# A helical minibinder against a HEPN domain-containing protein

The starting design is a 65-residue minibinder that lays two helices and a C-terminal tail against a HEPN domain-containing protein from Pseudonocardiaceae.

Target sequence: MPSPATAESFAEAARRHFHDAQVLRDRDRLANADHLAGFAAEGGLKAILENYLGVRIEGSSFRKHLPRRWEEMAMAPVFRSLTGSTFHHFLTGTNPFQRWEVGERYSDGCHIDAERTDAHLAAAQRILSLHEDAQITGALP

Starting binder: SERERRAAIRKAINDSLQSTRQEIRAVKGNGDLSKEEAAAQTAELVAELVGLHGAYDKSIPDENQ

Predicted complex (target, then binder):
């Protein structure tokens, strides 16, 4: 039996996390909205890597939590063919998740404010938008 | 507030992205268009997507401060 398409799995998970993050944000549930935004971004990046860059996430360094390792990811050779693209410009800019990390799921969340949460949601939305545009057009913009 | 203004701009851009995506889907499904017409219209819409992504990038707050 063939394995399910991993890109659809990552993309569906990313969309679910983002949708739930927005629901929580609308109710001022900042800590979980912020944390789910990071997971949505990670899922979106993994979907882009698998569907449009030929990366097999399983067995690669990209299976790590990518928002924490943004700068390391951005320098990977797989992205060289994208120089000049909208996606590559976004990827090589300032890490939008510099203060996000997976271990915060165990924190009390008191350090997470609206400005941080909105920035993480905006960056996650950007990644999901780039992936959606690639699905429609066949290429990363 | 400035945060609220940037959020409204991002929402407007997201709405425009969605509208543009719907237009691309409509072009692809329009059996009355020649291949050349569909390609030209799609190219214009893809250029619009690229511009909207640039505008969205400018609207993201700087969380690294």
């Amino acid at each position: 039996m063939p394995s399910p398409a991993t890109a659809e799995s990552f993309a569906e998970a990313a969309r679910r996390h983002f949708h739930d993050a927005q629901v929580l944000r609308d109710r001022d549930r900042l800590a979980n909205a912020d944390h789910l935004a990071g997971f949505a971004a990670e899922g979106g990046l993994k979907a882009i890597l698998e569907n449009y860059l030929g990366v097999r996430i399983e067995g690669s360094s990209f299976r790590k939590h990518l928002p924490r390792r943004w700068e390391e990811m951005a320098m990977a050779p797989v992205f060289r063919s994208l120089t000049g693209s909208t996606f590559h410009h976004f990827l090589t800019g300032t890490n939008p998740f510099q203060r996000w990390e997976v271990g915060e799921r165990y924190s009390d969340g008191c350090h997470i404010d609206a400005e941080r949460t909105d920035a993480h949601l905006a960056a996650a939305q950007r990644i999901l938008s780039l992936h959606e545009d690639a699905q429609i057009t066949g290429a990363l913009p | 507030s400035e945060r609220e203004r940037r959020a409204a701009i991002r929402k407007a851009i997201n709405d425009s992205l969605q509208s543009t995506r719907q237009e691309i889907r409509a072009v692809k499904g329009n059996g009355d268009l020649s291949k050349e017409e569909a390609a030209a219209q799609t190219a214009e819409l893809v250029a619009e997507l690229v511009g909207l992504h640039g505008a969205y990038d400018k609207s993201i707050p700087d969380e690294n401060q």

Binder helix 1 runs along a helical stretch of the target, with R3 against target E115 and R10 against target A122. Farther along, binder R21 and R25 form salt bridges in the target's acidic E132/D133 patch and join binder I24 around target I136. On helix 2, H53 and Y56 meet target R126, and in the tail P61 rests on target A119.

All structures and effects on binding described here are computed, not measured.

## 1. Candidate R21K/R25I

R21K/R25I is predicted to be unfavorable for binding. In the starting design, binder R21 pairs with target E132 and D133 and hydrogen-bonds to the S129 backbone, while binder R25 also pairs with E132. The candidate cannot be placed reliably. Lysine offers fewer hydrogen bonds than arginine and isoleucine has no charge, so either change could loosen the hold on this patch. The starting design remains the incumbent.

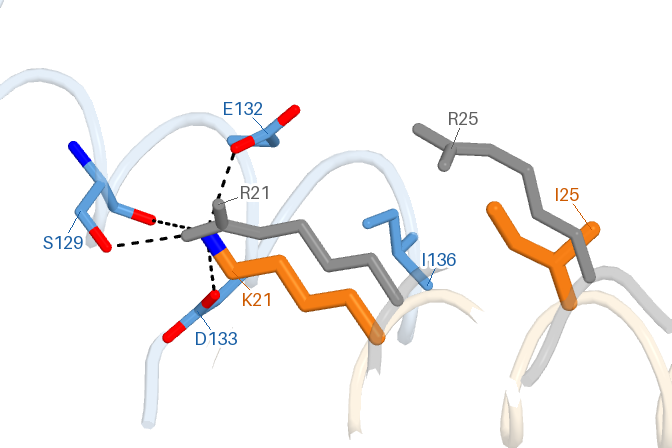
R21K/R25I near target S129, E132, D133 and I136, with old side chains gray, new ones orange and target residues blue. Dashes in these pictures mark polar contacts in a single prediction; only those that persist from model to model count as bonds in the text.

## 2. Candidate H53I

Binding after H53I is predicted to be much stronger. The histidine lies against target T86, R126, S129 and L130 and hydrogen-bonds to R126 and D133, whereas isoleucine only grazes the site. Binder R21 loses its backbone bond to target S129, but binder D57, I60 and E63 gain contacts with target R126, F90 and Q98, respectively.

A compact nonpolar side chain may let the end of helix 2 and the tail settle onto the target, outweighing the lost hydrogen bonds. H53I is carried forward.

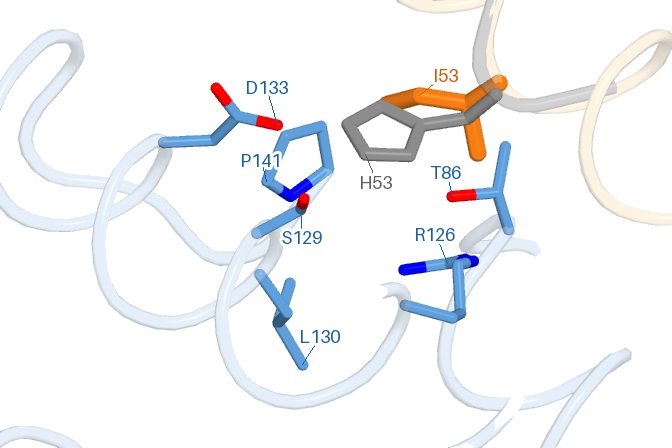
H53I among target T86, R126, S129, L130, D133 and P141.

## 3. Candidate R3Q/R6K/R21H/I53R

One would expect R3Q/R6K/R21H/I53R to bind far more weakly than the incumbent. No dependable pose emerges. The changes remove the arginines that pair with target D118 (binder R3) and D133 (binder R21), and put a positive charge at position 53, near target R126. Binder R6 has no lasting contact to lose. Lost attraction and new repulsion are both plausible causes.

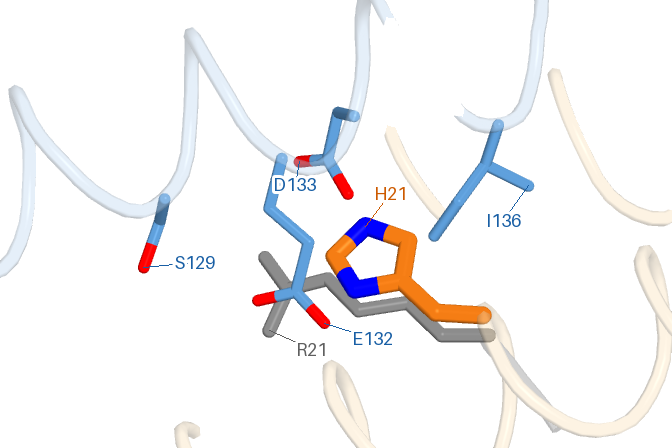
R21H laid onto the earlier design's pose, near target S129, E132, D133 and I136.

## 4. Candidate I53H/E63D

The short prediction for I53H/E63D: likely much worse binding. Histidine recovers its hydrogen bonds to target R126 and D133, yet binder I60 leaves target F90 and R126. The shorter D63 keeps none of the glutamate's bonds to target Q98, R99 and H120. Either change could be releasing the tail.

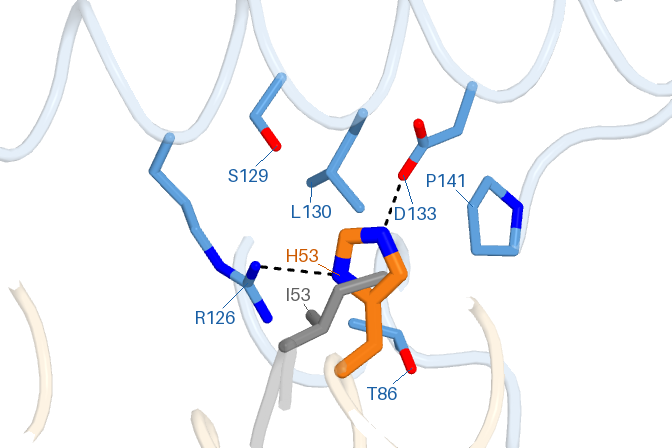
I53H beside target T86, R126, S129, L130, D133 and P141.

## 5. Candidate I13V/A47S/I53H/K58E

Modelling I13V/A47S/I53H/K58E suggests much poorer binding. Binder positions 13, 47 and 58 have no steady hold on the target before or after. H53 again bonds to target R126 and D133, and binder I60 again loses target F90 and R126. Position 63 is unchanged this time, which strengthens the suspicion that histidine interferes with seating the tail.

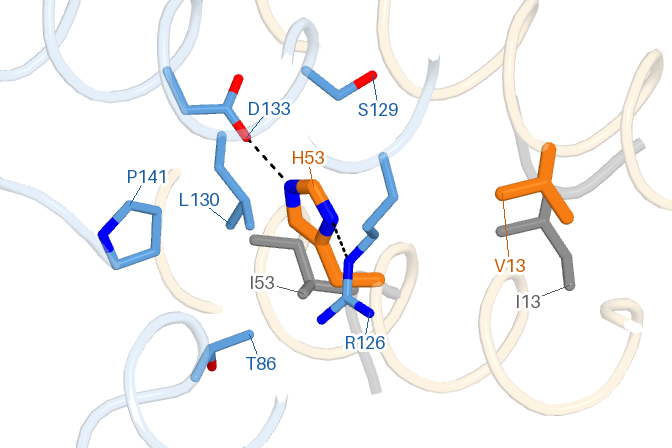
I53H and I13V, with target T86, R126, S129, L130, D133 and P141.

## 6. Candidate I60L/E63Y

I60L/E63Y is predicted to be favorable for binding. Leucine keeps the isoleucine's packing against target F90 and A122, though not R126. Tyrosine gives up the glutamate's polar contacts, including a salt bridge to target R99, to lie against target T94, P96 and A119 and hydrogen-bond to the backbone of A119 and A123. Binder D57 and N64 gain hydrogen bonds to target T86 and T94, respectively, while binder L49 eases off target D133.

A ring tipped with a hydroxyl seems well suited to small side chains and accessible backbone, although the gain belongs to the pair. Both changes join H53I in the incumbent.

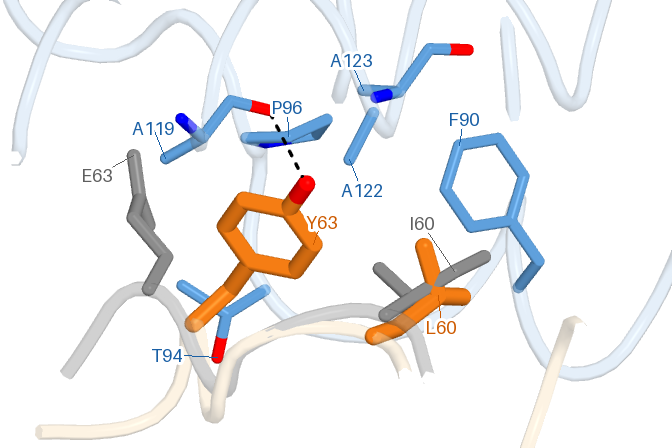
E63Y and I60L, with the old binder laid onto the new pose, near target F90, T94, P96, A119, A122 and A123.

## 7. Candidate R10I/L49F

Computed binding after R10I/L49F is much weaker. In the incumbent, binder R10 rests on target A122 and binder L49 brushes target D133. The candidate's placement is uncertain. Isoleucine may lack the arginine's reach, or phenylalanine may crowd the aspartate.

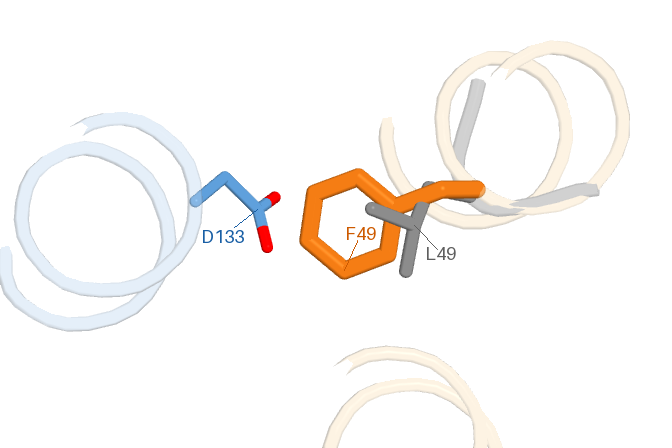
L49F laid onto the earlier design's pose, beside target D133.

## 8. Candidate T42V/I53H/L60I/Y63E

One would expect T42V/I53H/L60I/Y63E to bind far less tightly than the incumbent. This is the starting sequence plus T42V, which makes no lasting target contact. H53 regains its bonds to target R126 and D133, but binder positions 60 and 63 let go of the surface around target F90, T94 and P96. The loss of tail packing probably explains the decline.

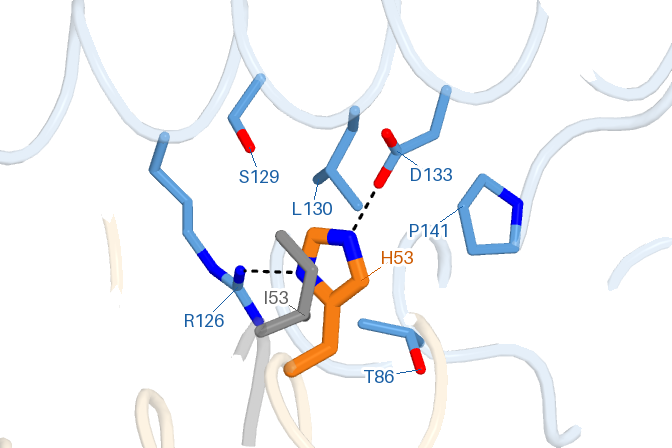
I53H with target T86, R126, S129, L130, D133 and P141.

## 9. Candidate D15A/I53H/L60I/Y63E

In brief, the prediction for D15A/I53H/L60I/Y63E is much worse binding. The same reversions accompany a different change outside the interface, D15A. Once more H53 bonds to target R126 and D133 while binder I60 and E63 find no stable partner, pointing to the shared reversions as the cause.

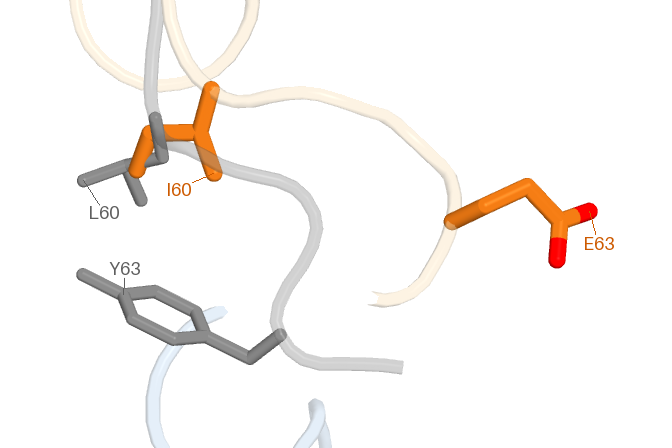
Y63E and L60I, with the old binder laid onto the new pose and no target residue close enough to draw.

## 10. Candidate E23Q

Modelling E23Q suggests much poorer binding. Neither glutamate nor glutamine at this helix 1 position engages the target steadily. The distant hydrogen bond from binder D57 to target T86 disappears, but the contacts do not explain so large an effect from removing this charge.

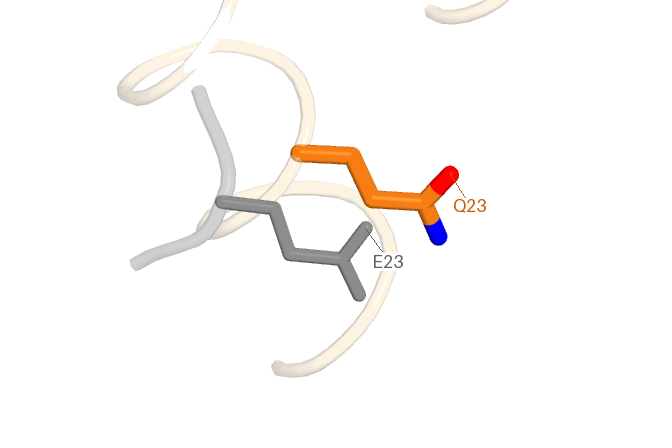
E23Q, with no target residue close enough to draw.

## 11. Candidate Y63D

Y63D is predicted to be strongly unfavorable for binding. It removes the ring that covers target T94, P96 and A119, and the binder no longer docks convincingly. This single change shows the tyrosine's importance in the incumbent. Aspartate is probably too short to reach the same backbone groups, and its charge is costly to bury.

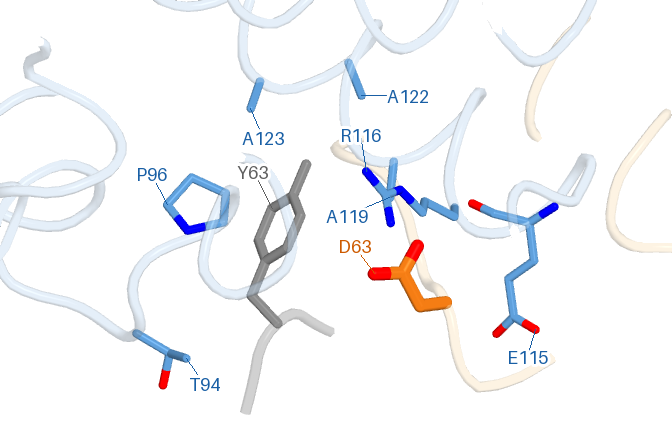
Y63D laid onto the earlier design's pose, near target T94, P96, E115, R116, A119, A122 and A123.

## 12. Candidate R21K/Y56K

Binding after R21K/Y56K is predicted to be much weaker, with no reliable pose. In the incumbent, binder R21 bridges target E132 and D133, while binder Y56 lies against target Q125 and R126 and bonds to the A122 backbone. Lysine may span the two acids less well at position 21, and may repel target R126 from position 56.

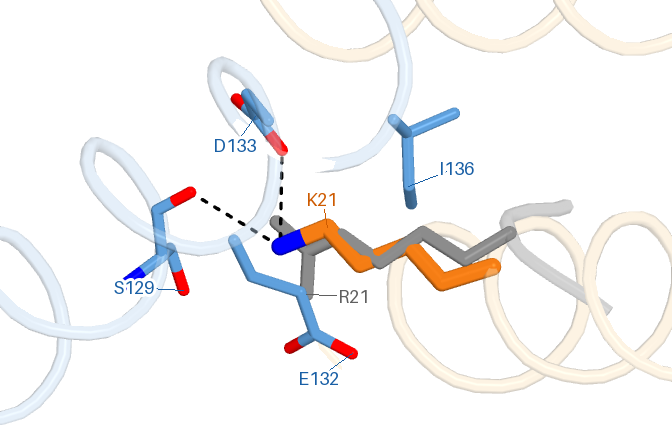
R21K near target S129, E132, D133 and I136.

## 13. Candidate R3A/Q18F

One would expect R3A/Q18F to bind far more weakly than the incumbent. Alanine cannot reproduce binder R3's salt bridge to target D118, and phenylalanine brings a nonpolar ring to where binder Q18 skims target E132. Either could be responsible, and there is no trustworthy pose to inspect.

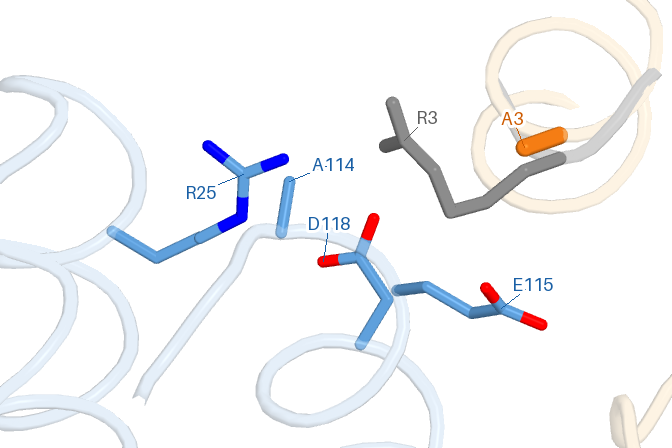
R3A laid onto the earlier design's pose, near the target's R25, A114, E115 and D118.

## 14. Candidate A7L/L17D/K28T/V46L

The short prediction for A7L/L17D/K28T/V46L: likely much worse binding. Binder A7, L17 and V46 lightly touch target D118, S129 and T137, respectively, and binder K28 bonds to the backbone of target I136. The candidate has no well-defined placement. The leucines may crowd the interface, aspartate may repel the acidic patch, or threonine may fall short of the backbone.

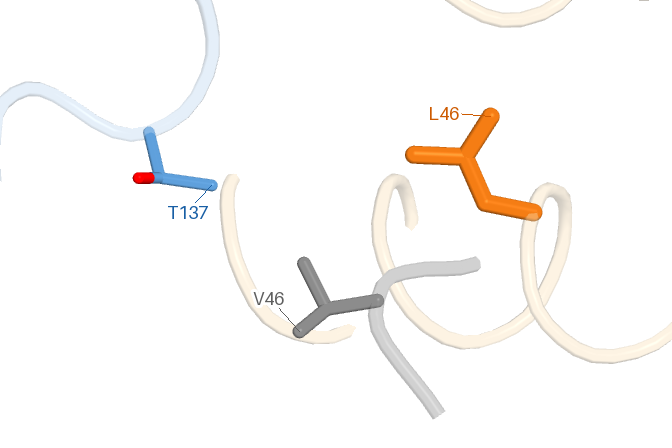
V46L laid onto the earlier design's pose, beside target T137.

## 15. Candidate R25H

Modelling R25H suggests much poorer binding, and leaves the pose unresolved. Binder R25 both pairs with target E132 and lies along target I136. Histidine, shorter and mostly uncharged, probably cannot fill this double role.

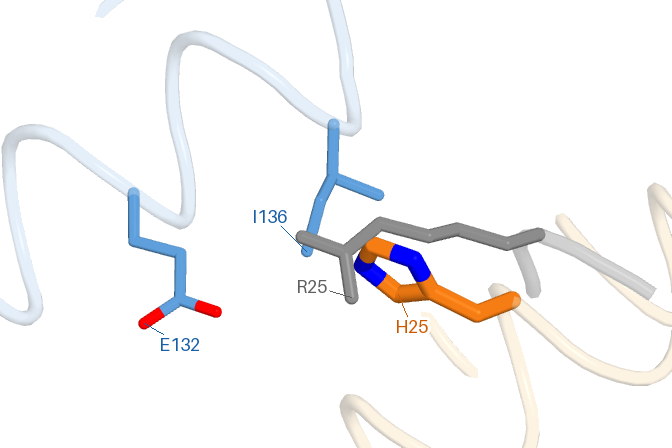
R25H beside target E132 and I136.

## 16. Candidate I13V/S19V/T20V/G29A

I13V/S19V/T20V/G29A is predicted to be favorable for binding. None of these helix 1 positions holds the target before or after. Binder L49 regains its packing on target D133, while binder R3 loses target A114 and binder D57 its bond to target T86. These shifts do not explain the gain. Replacing glycine and two small polar residues may steady the binder's own fold, but no single change can be credited. All four are kept.

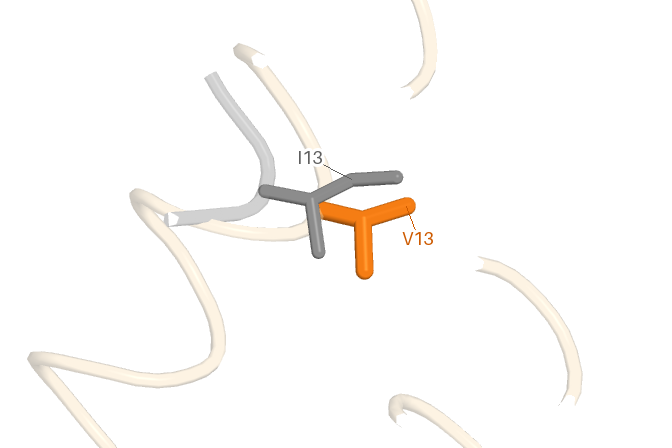
I13V, with no target residue near enough to draw.

## The final design and what the target wants

The best design is candidate 16, which carries I13V/S19V/T20V/G29A/H53I/I60L/E63Y. Its interface is modelled with confidence, and its predicted binding is far better than the starting design's.

Final binder: SERERRAAIRKAVNDSLQVVRQEIRAVKANGDLSKEEAAAQTAELVAELVGLIGAYDKSLPDYNQ

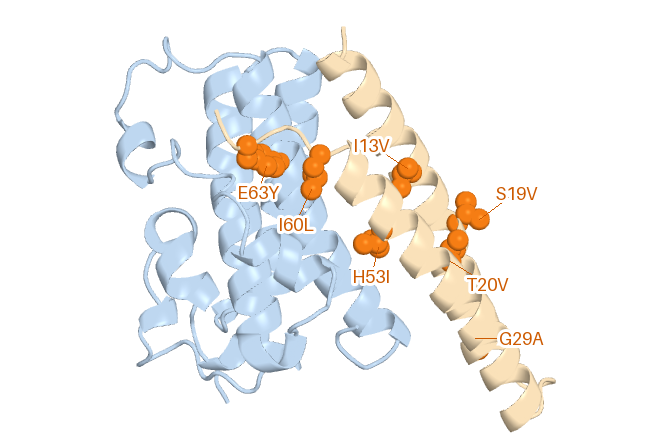
The final complex, with the target pale blue, the binder pale orange and side chains that differ from the start as orange spheres.

The predictions favor a binder held at both ends of the site. At one end, arginines at binder positions 21 and 25 engage the target's E132/D133 patch and pack with binder I24 around target I136. At the other, the tail supplies an aliphatic residue at 60 for target F90 and a tyrosine at 63 for target T94, P96 and A119. Between them, isoleucine at 53 is preferred to histidine, despite making fewer contacts itself. Single changes support the choices at 25, 53 and 63, whereas the case for binder R3, R10, R21, Y56 and L60 rests on contacts and combined changes.

The predictions disfavor shortening the interface arginines, restoring histidine at 53 and replacing the tail's tyrosine with an acid. They also favor keeping binder E23, a reminder that a position without target contacts is not necessarily free to change.